The target is a DUF5678 domain-containing protein.

Target sequence: MMNVTIQIPDHLQAEFEQRARERYGDAGPARALQEAIALWLETVAERDGLKAERALNNQVYRRLKGDLEREHQGKYVVIAHGALQGVGDTLEQVAGLATEARHRLVFRVGEAPPRRRERLWQMQRS

Starting minibinder: MRLTEEEIRILLKAAGIPEDVIEIVIRIIKNRSVYDIDALEQYLKDDPEVRKHLKAIRKVWNQFFL

Every structure and binding effect described here is computed, not measured.

## Step 1: I10K

Problem: With the starting design as the reference, is there any binding benefit from I10K, in the binder's first helix?

Solution: None; the replacement is predicted to be a large liability. Ile10 rests against the target's Leu91 and Glu92. Lysine forms a salt bridge with Glu92 but leaves Leu91, suggesting that nonpolar contact matters more here than pairing charges.

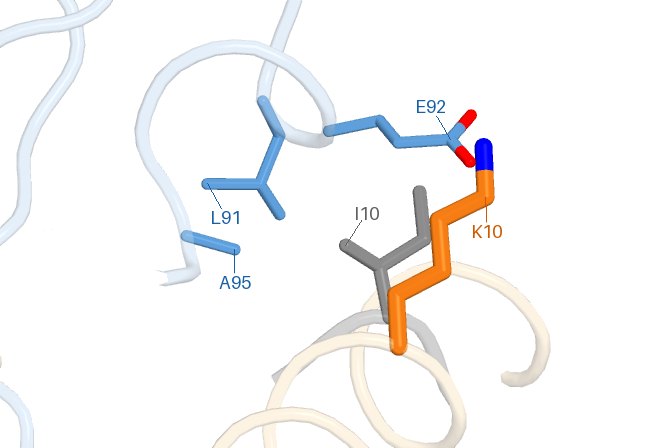
I10K beside target Leu91, Glu92 and Ala95, with the old side chain gray, the new one orange and target residues blue. The close-ups each come from a single predicted structure, whose polar contacts are dashed; the text counts only contacts that most of the models share.

## Step 2: F65W

Problem: How would you describe the impact of F65W, in the binder's tail?

Solution: Negligible, most likely, so the reference stands. Phe65 touches the target's Asn58, Tyr61 and Pro113. Tryptophan instead lies along target Pro114, Arg115 and Arg116, and its backbone hydrogen-bonds to His103, apparently an even trade.

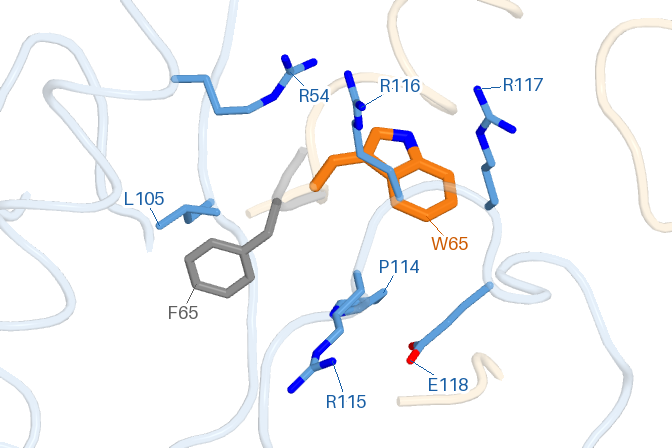
F65W with target residues including Pro114, Arg115 and Arg116.

## Step 3: I29G

Problem: Should I29G, in the second helix, keep, gain or lose binding?

Solution: It is expected to keep it, leaving the reference unchanged. Ile29 meets the target's Trp121 and Met123, whereas glycine only grazes Trp121. The binder's Trp61 picks up contact with Trp121, which may compensate.

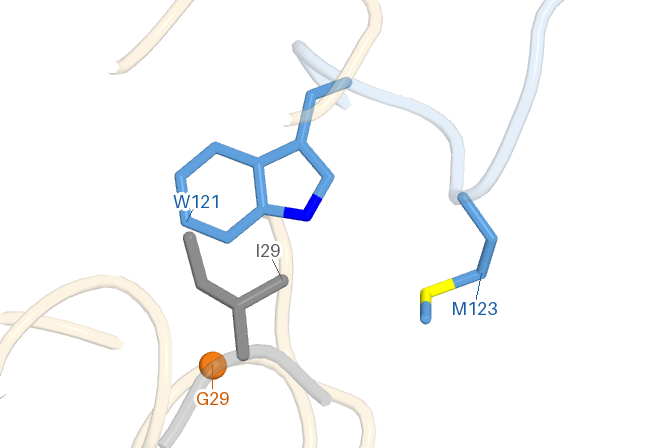
I29G beside target Trp121 and Met123.

## Step 4: F65L

Problem: Would you keep or drop the tail replacement F65L?

Solution: Either way; predicted binding hardly shifts, and Phe65 stays. Like tryptophan, leucine moves to the target's Pro114, Arg115 and Arg116, with a backbone hydrogen bond to His103. An aromatic ring seems optional here.

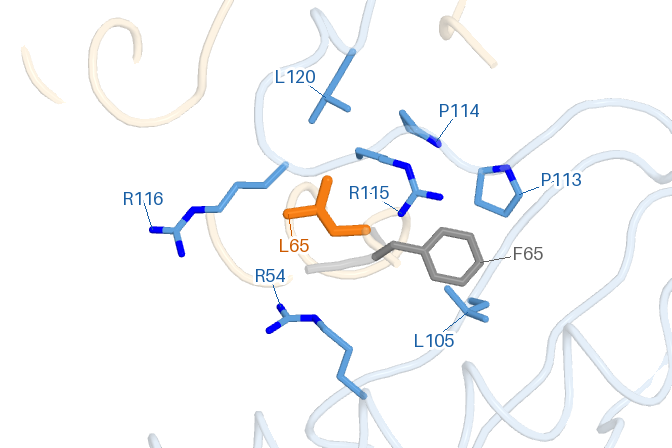
F65L with target residues including Pro114, Arg115 and Arg116.

## Step 5: D36Q

Problem: Does binding benefit from D36Q, in a binder loop?

Solution: No benefit and no harm are predicted, so Asp36 remains. Aspartate only brushes the target's Trp121, and glutamine only brushes its Arg117, so little contact is at stake.

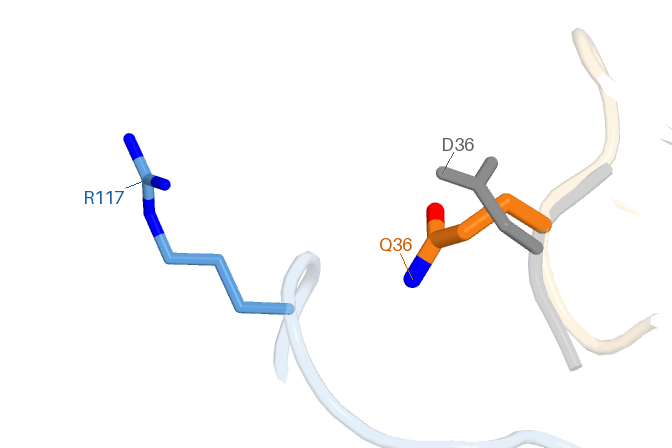
D36Q near target Arg117.

## Step 6: I10F

Problem: What impact would you expect from I10F, in the first helix?

Solution: Positive, most likely, and this variant becomes the reference. Phenylalanine keeps isoleucine's contacts with the target's Leu91 and Glu92 and also reaches Ala95, plausibly covering more nonpolar surface. Elsewhere, the binder's Arg2 trades a like-charge approach to target Arg119 for salt bridges with Glu111 and Glu118, which may also help.

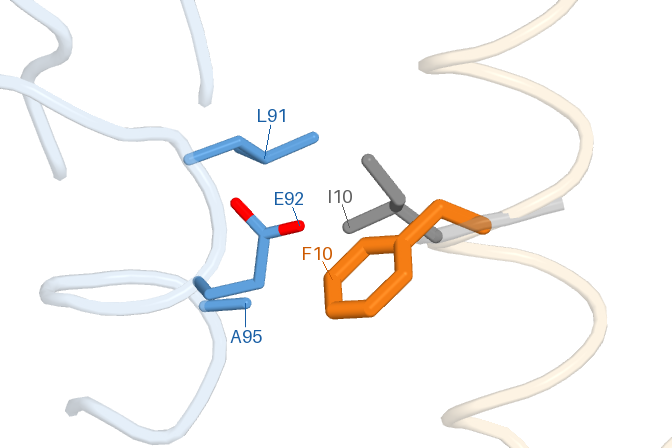
I10F beside target Leu91, Glu92 and Ala95.

## Step 7: L66N

Problem: Is L66N, at the binder's C-terminus, likely to keep, gain or lose binding?

Solution: It is predicted to lose a great deal. In the reference, Leu66 nestles among the target's Asn58, Tyr61, Leu105 and Pro113 and pairs backbones with Pro114. The variant cannot be placed reliably, so its contacts are unknown, but a polar amide probably suits this largely nonpolar site poorly.

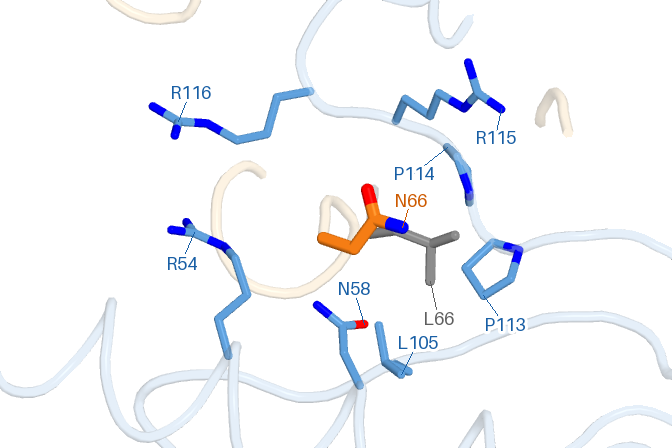
L66N with target residues including Asn58, Leu105 and Pro113.

## Step 8: K59R

Problem: Would you keep or drop K59R, in the fourth helix?

Solution: Drop it; modelled binding suffers badly. Lys59 hydrogen-bonds to the backbone of the target's Thr99 and Ala101, while arginine bonds to that of Glu100. The charge is unchanged, so geometry may be what counts. The binder's Arg2 also loses its bridge to target Glu111.

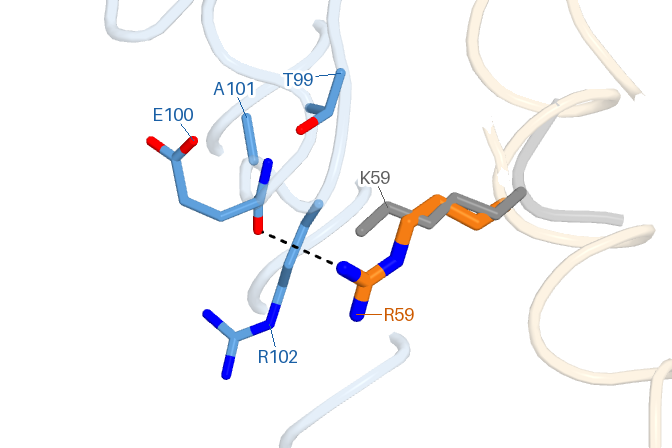
K59R beside target Thr99, Glu100, Ala101 and Arg102.

## Step 9: T4Y

Problem: Is there any benefit from T4Y, in the binder's opening loop?

Solution: None; it is a large predicted liability. Thr4 leans on the target's Arg125, whereas tyrosine reaches Pro114 and the Ala112 backbone. The binder shifts and its Arg2 loses contacts, including the bridge to target Glu118, perhaps the price of accommodating the ring.

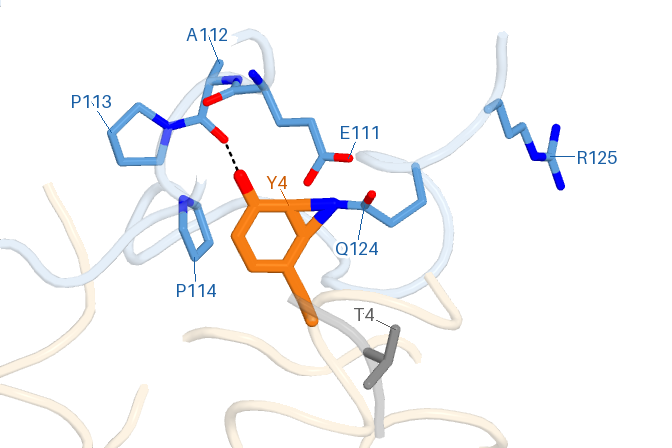
T4Y with target residues including Ala112, Pro114 and Arg125.

## Step 10: M1Q

Problem: How would you describe the impact of M1Q, at the binder's N-terminus?

Solution: Strongly negative, most likely. Met1 lies against the target's Arg108. Glutamine touches target Phe107 and hydrogen-bonds to the backbone of Arg108 and Ala112, but the binder's Arg2 loses both salt bridges, which may outweigh those gains.

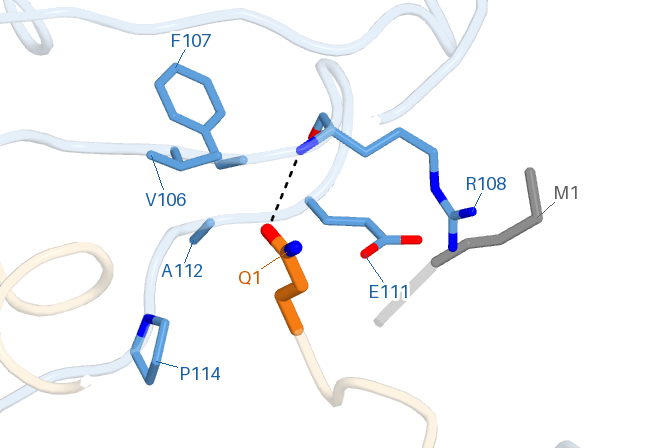
M1Q, with the old binder laid onto the new pose, near target Phe107, Arg108 and Ala112.

## Step 11: K59Q

Problem: Do you expect K59Q, in the fourth helix, to keep, gain or lose binding?

Solution: A heavy loss is predicted. Lysine's hydrogen bonds to the target's Thr99 and Ala101 disappear, and glutamine finds no lasting partner, possibly because it is shorter and uncharged.

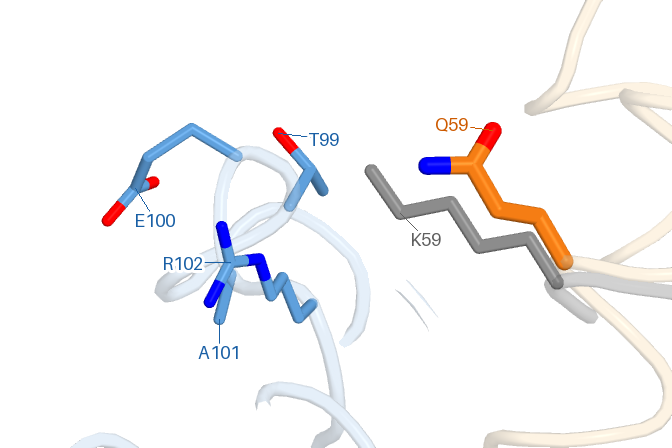
K59Q beside target Thr99, Glu100, Ala101 and Arg102.

## Step 12: K59W

Problem: Would you keep or drop K59W, at the same position?

Solution: Keep it; predicted binding improves, and it joins I10F in the reference. Tryptophan retains the hydrogen bond to the target's Ala101 backbone, which arginine and glutamine both lose, and settles against Thr99 and Arg104. A hydrogen-bond donor within a broad ring seems to suit this loop.

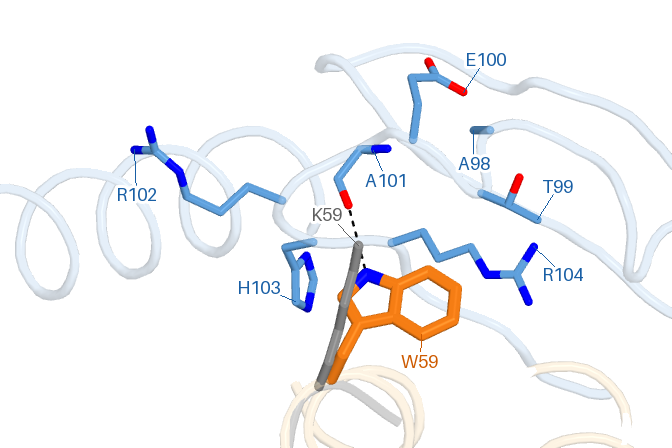
K59W with target residues including Thr99, Ala101 and Arg104.

## Step 13: Q63D

Problem: Does Q63D, in the fourth helix, bring any benefit?

Solution: None; it is a predicted liability. Like Gln63, aspartate contacts the target's Arg104 and Val106, and it turns a hydrogen bond with Arg104 into a salt bridge. These local contacts do not explain the decline, though the binder's Trp61 does lose touch with target Leu120.

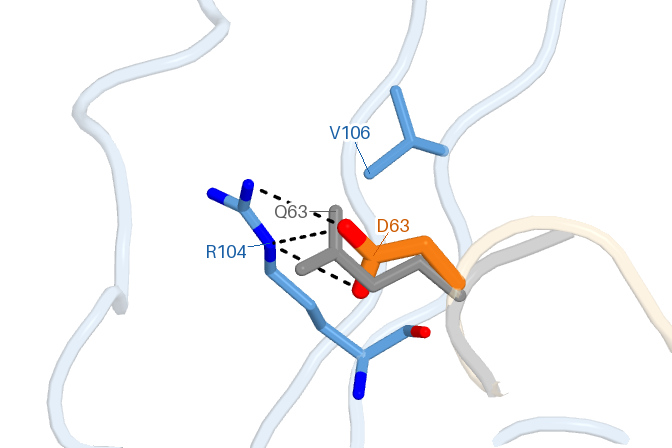
Q63D beside target Arg104 and Val106.

## Step 14: R2K

Problem: What impact does R2K, in the opening loop, have?

Solution: A strongly negative one, by prediction. Arg2 bridges the target's Glu111 and Glu118, rests on Pro114 and hydrogen-bonds to the Arg119 backbone. Lysine merely skims target Glu111 and Gln122. Arginine's broad guanidinium group probably engages several partners in a way a single amine cannot.

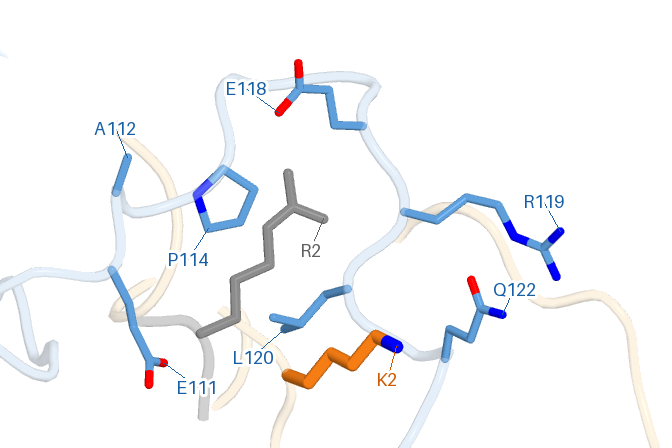
R2K with target residues including Glu111, Pro114 and Glu118.

## Step 15: L11R

Problem: Should L11R, in the first helix, keep, gain or lose binding?

Solution: It is expected to lose a lot. Leu11 sits against the target's Leu91, and with arginine no dependable arrangement of the complex emerges. The cause is uncertain, but placing a charge on a nonpolar patch is usually costly.

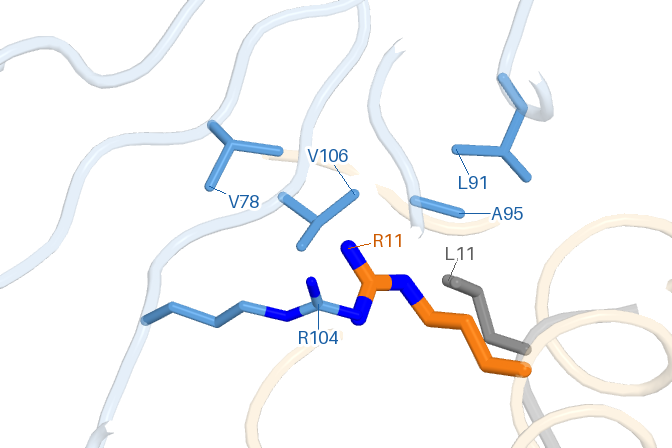
L11R, laid onto the earlier design's pose, near target Val78, Leu91 and Val106.

## Step 16: T4W

Problem: Would you keep or drop T4W, in the opening loop?

Solution: Drop it; computed binding suffers. Tryptophan gives up threonine's contact with the target's Arg125 and finds no stable substitute. As with tyrosine, the binder shifts and its Arg2 loses contacts, suggesting that bulk here unsettles the loop.

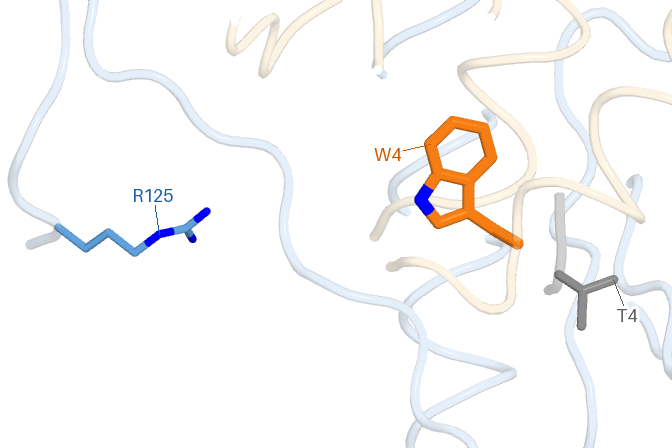
T4W near target Arg125.

## Step 17: N62D

Problem: Is there any benefit from N62D, in the fourth helix?

Solution: Neither benefit nor harm is predicted, so Asn62 stays. Its hydrogen bond to the target's Arg54 becomes a salt bridge, and its backbone bond to His103 persists. Either polar side chain appears adequate.

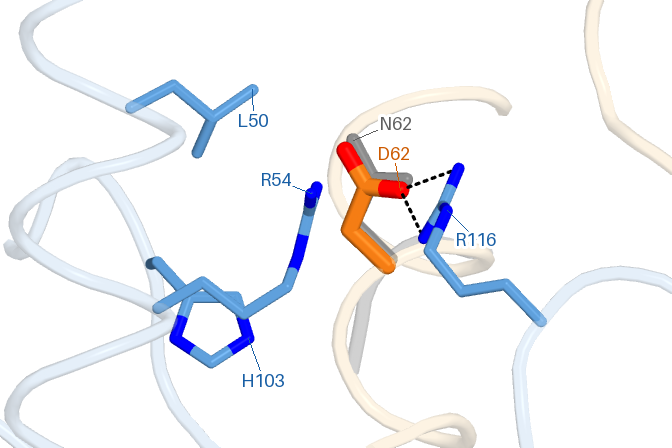
N62D beside target Leu50, Arg54, His103 and Arg116.

## The resulting design

The best design carries I10F and K59W. It is predicted to bind far better than the start, and its interface is modelled with confidence.

Final sequence: MRLTEEEIRFLLKAAGIPEDVIEIVIRIIKNRSVYDIDALEQYLKDDPEVRKHLKAIRWVWNQFFL

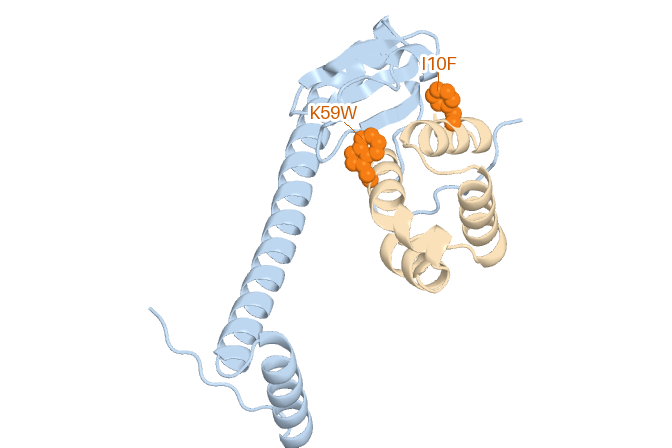
The final complex, with the target pale blue, the binder pale orange and the side chains changed by I10F and K59W as orange spheres.

The predictions favor nonpolar side chains at binder positions 10 and 11, facing the target's Leu91, with phenylalanine the best tried at 10. They also favor leucine at 66, tryptophan at 59 for both packing and a backbone hydrogen bond, and arginine at 2 to span the target's Glu111 and Glu118. The binder's Met1, Thr4 and Gln63 outperform their replacements, while positions 29, 36, 62 and 65 tolerate those tried.

They weigh against positive charge at 10 or 11, a polar residue at 66, bulky rings at 4 and changes that pull the binder's Arg2 from its partners. Adding a salt bridge at 10, 62 or 63 brings no predicted gain; the favored replacements extend packing while preserving key contacts.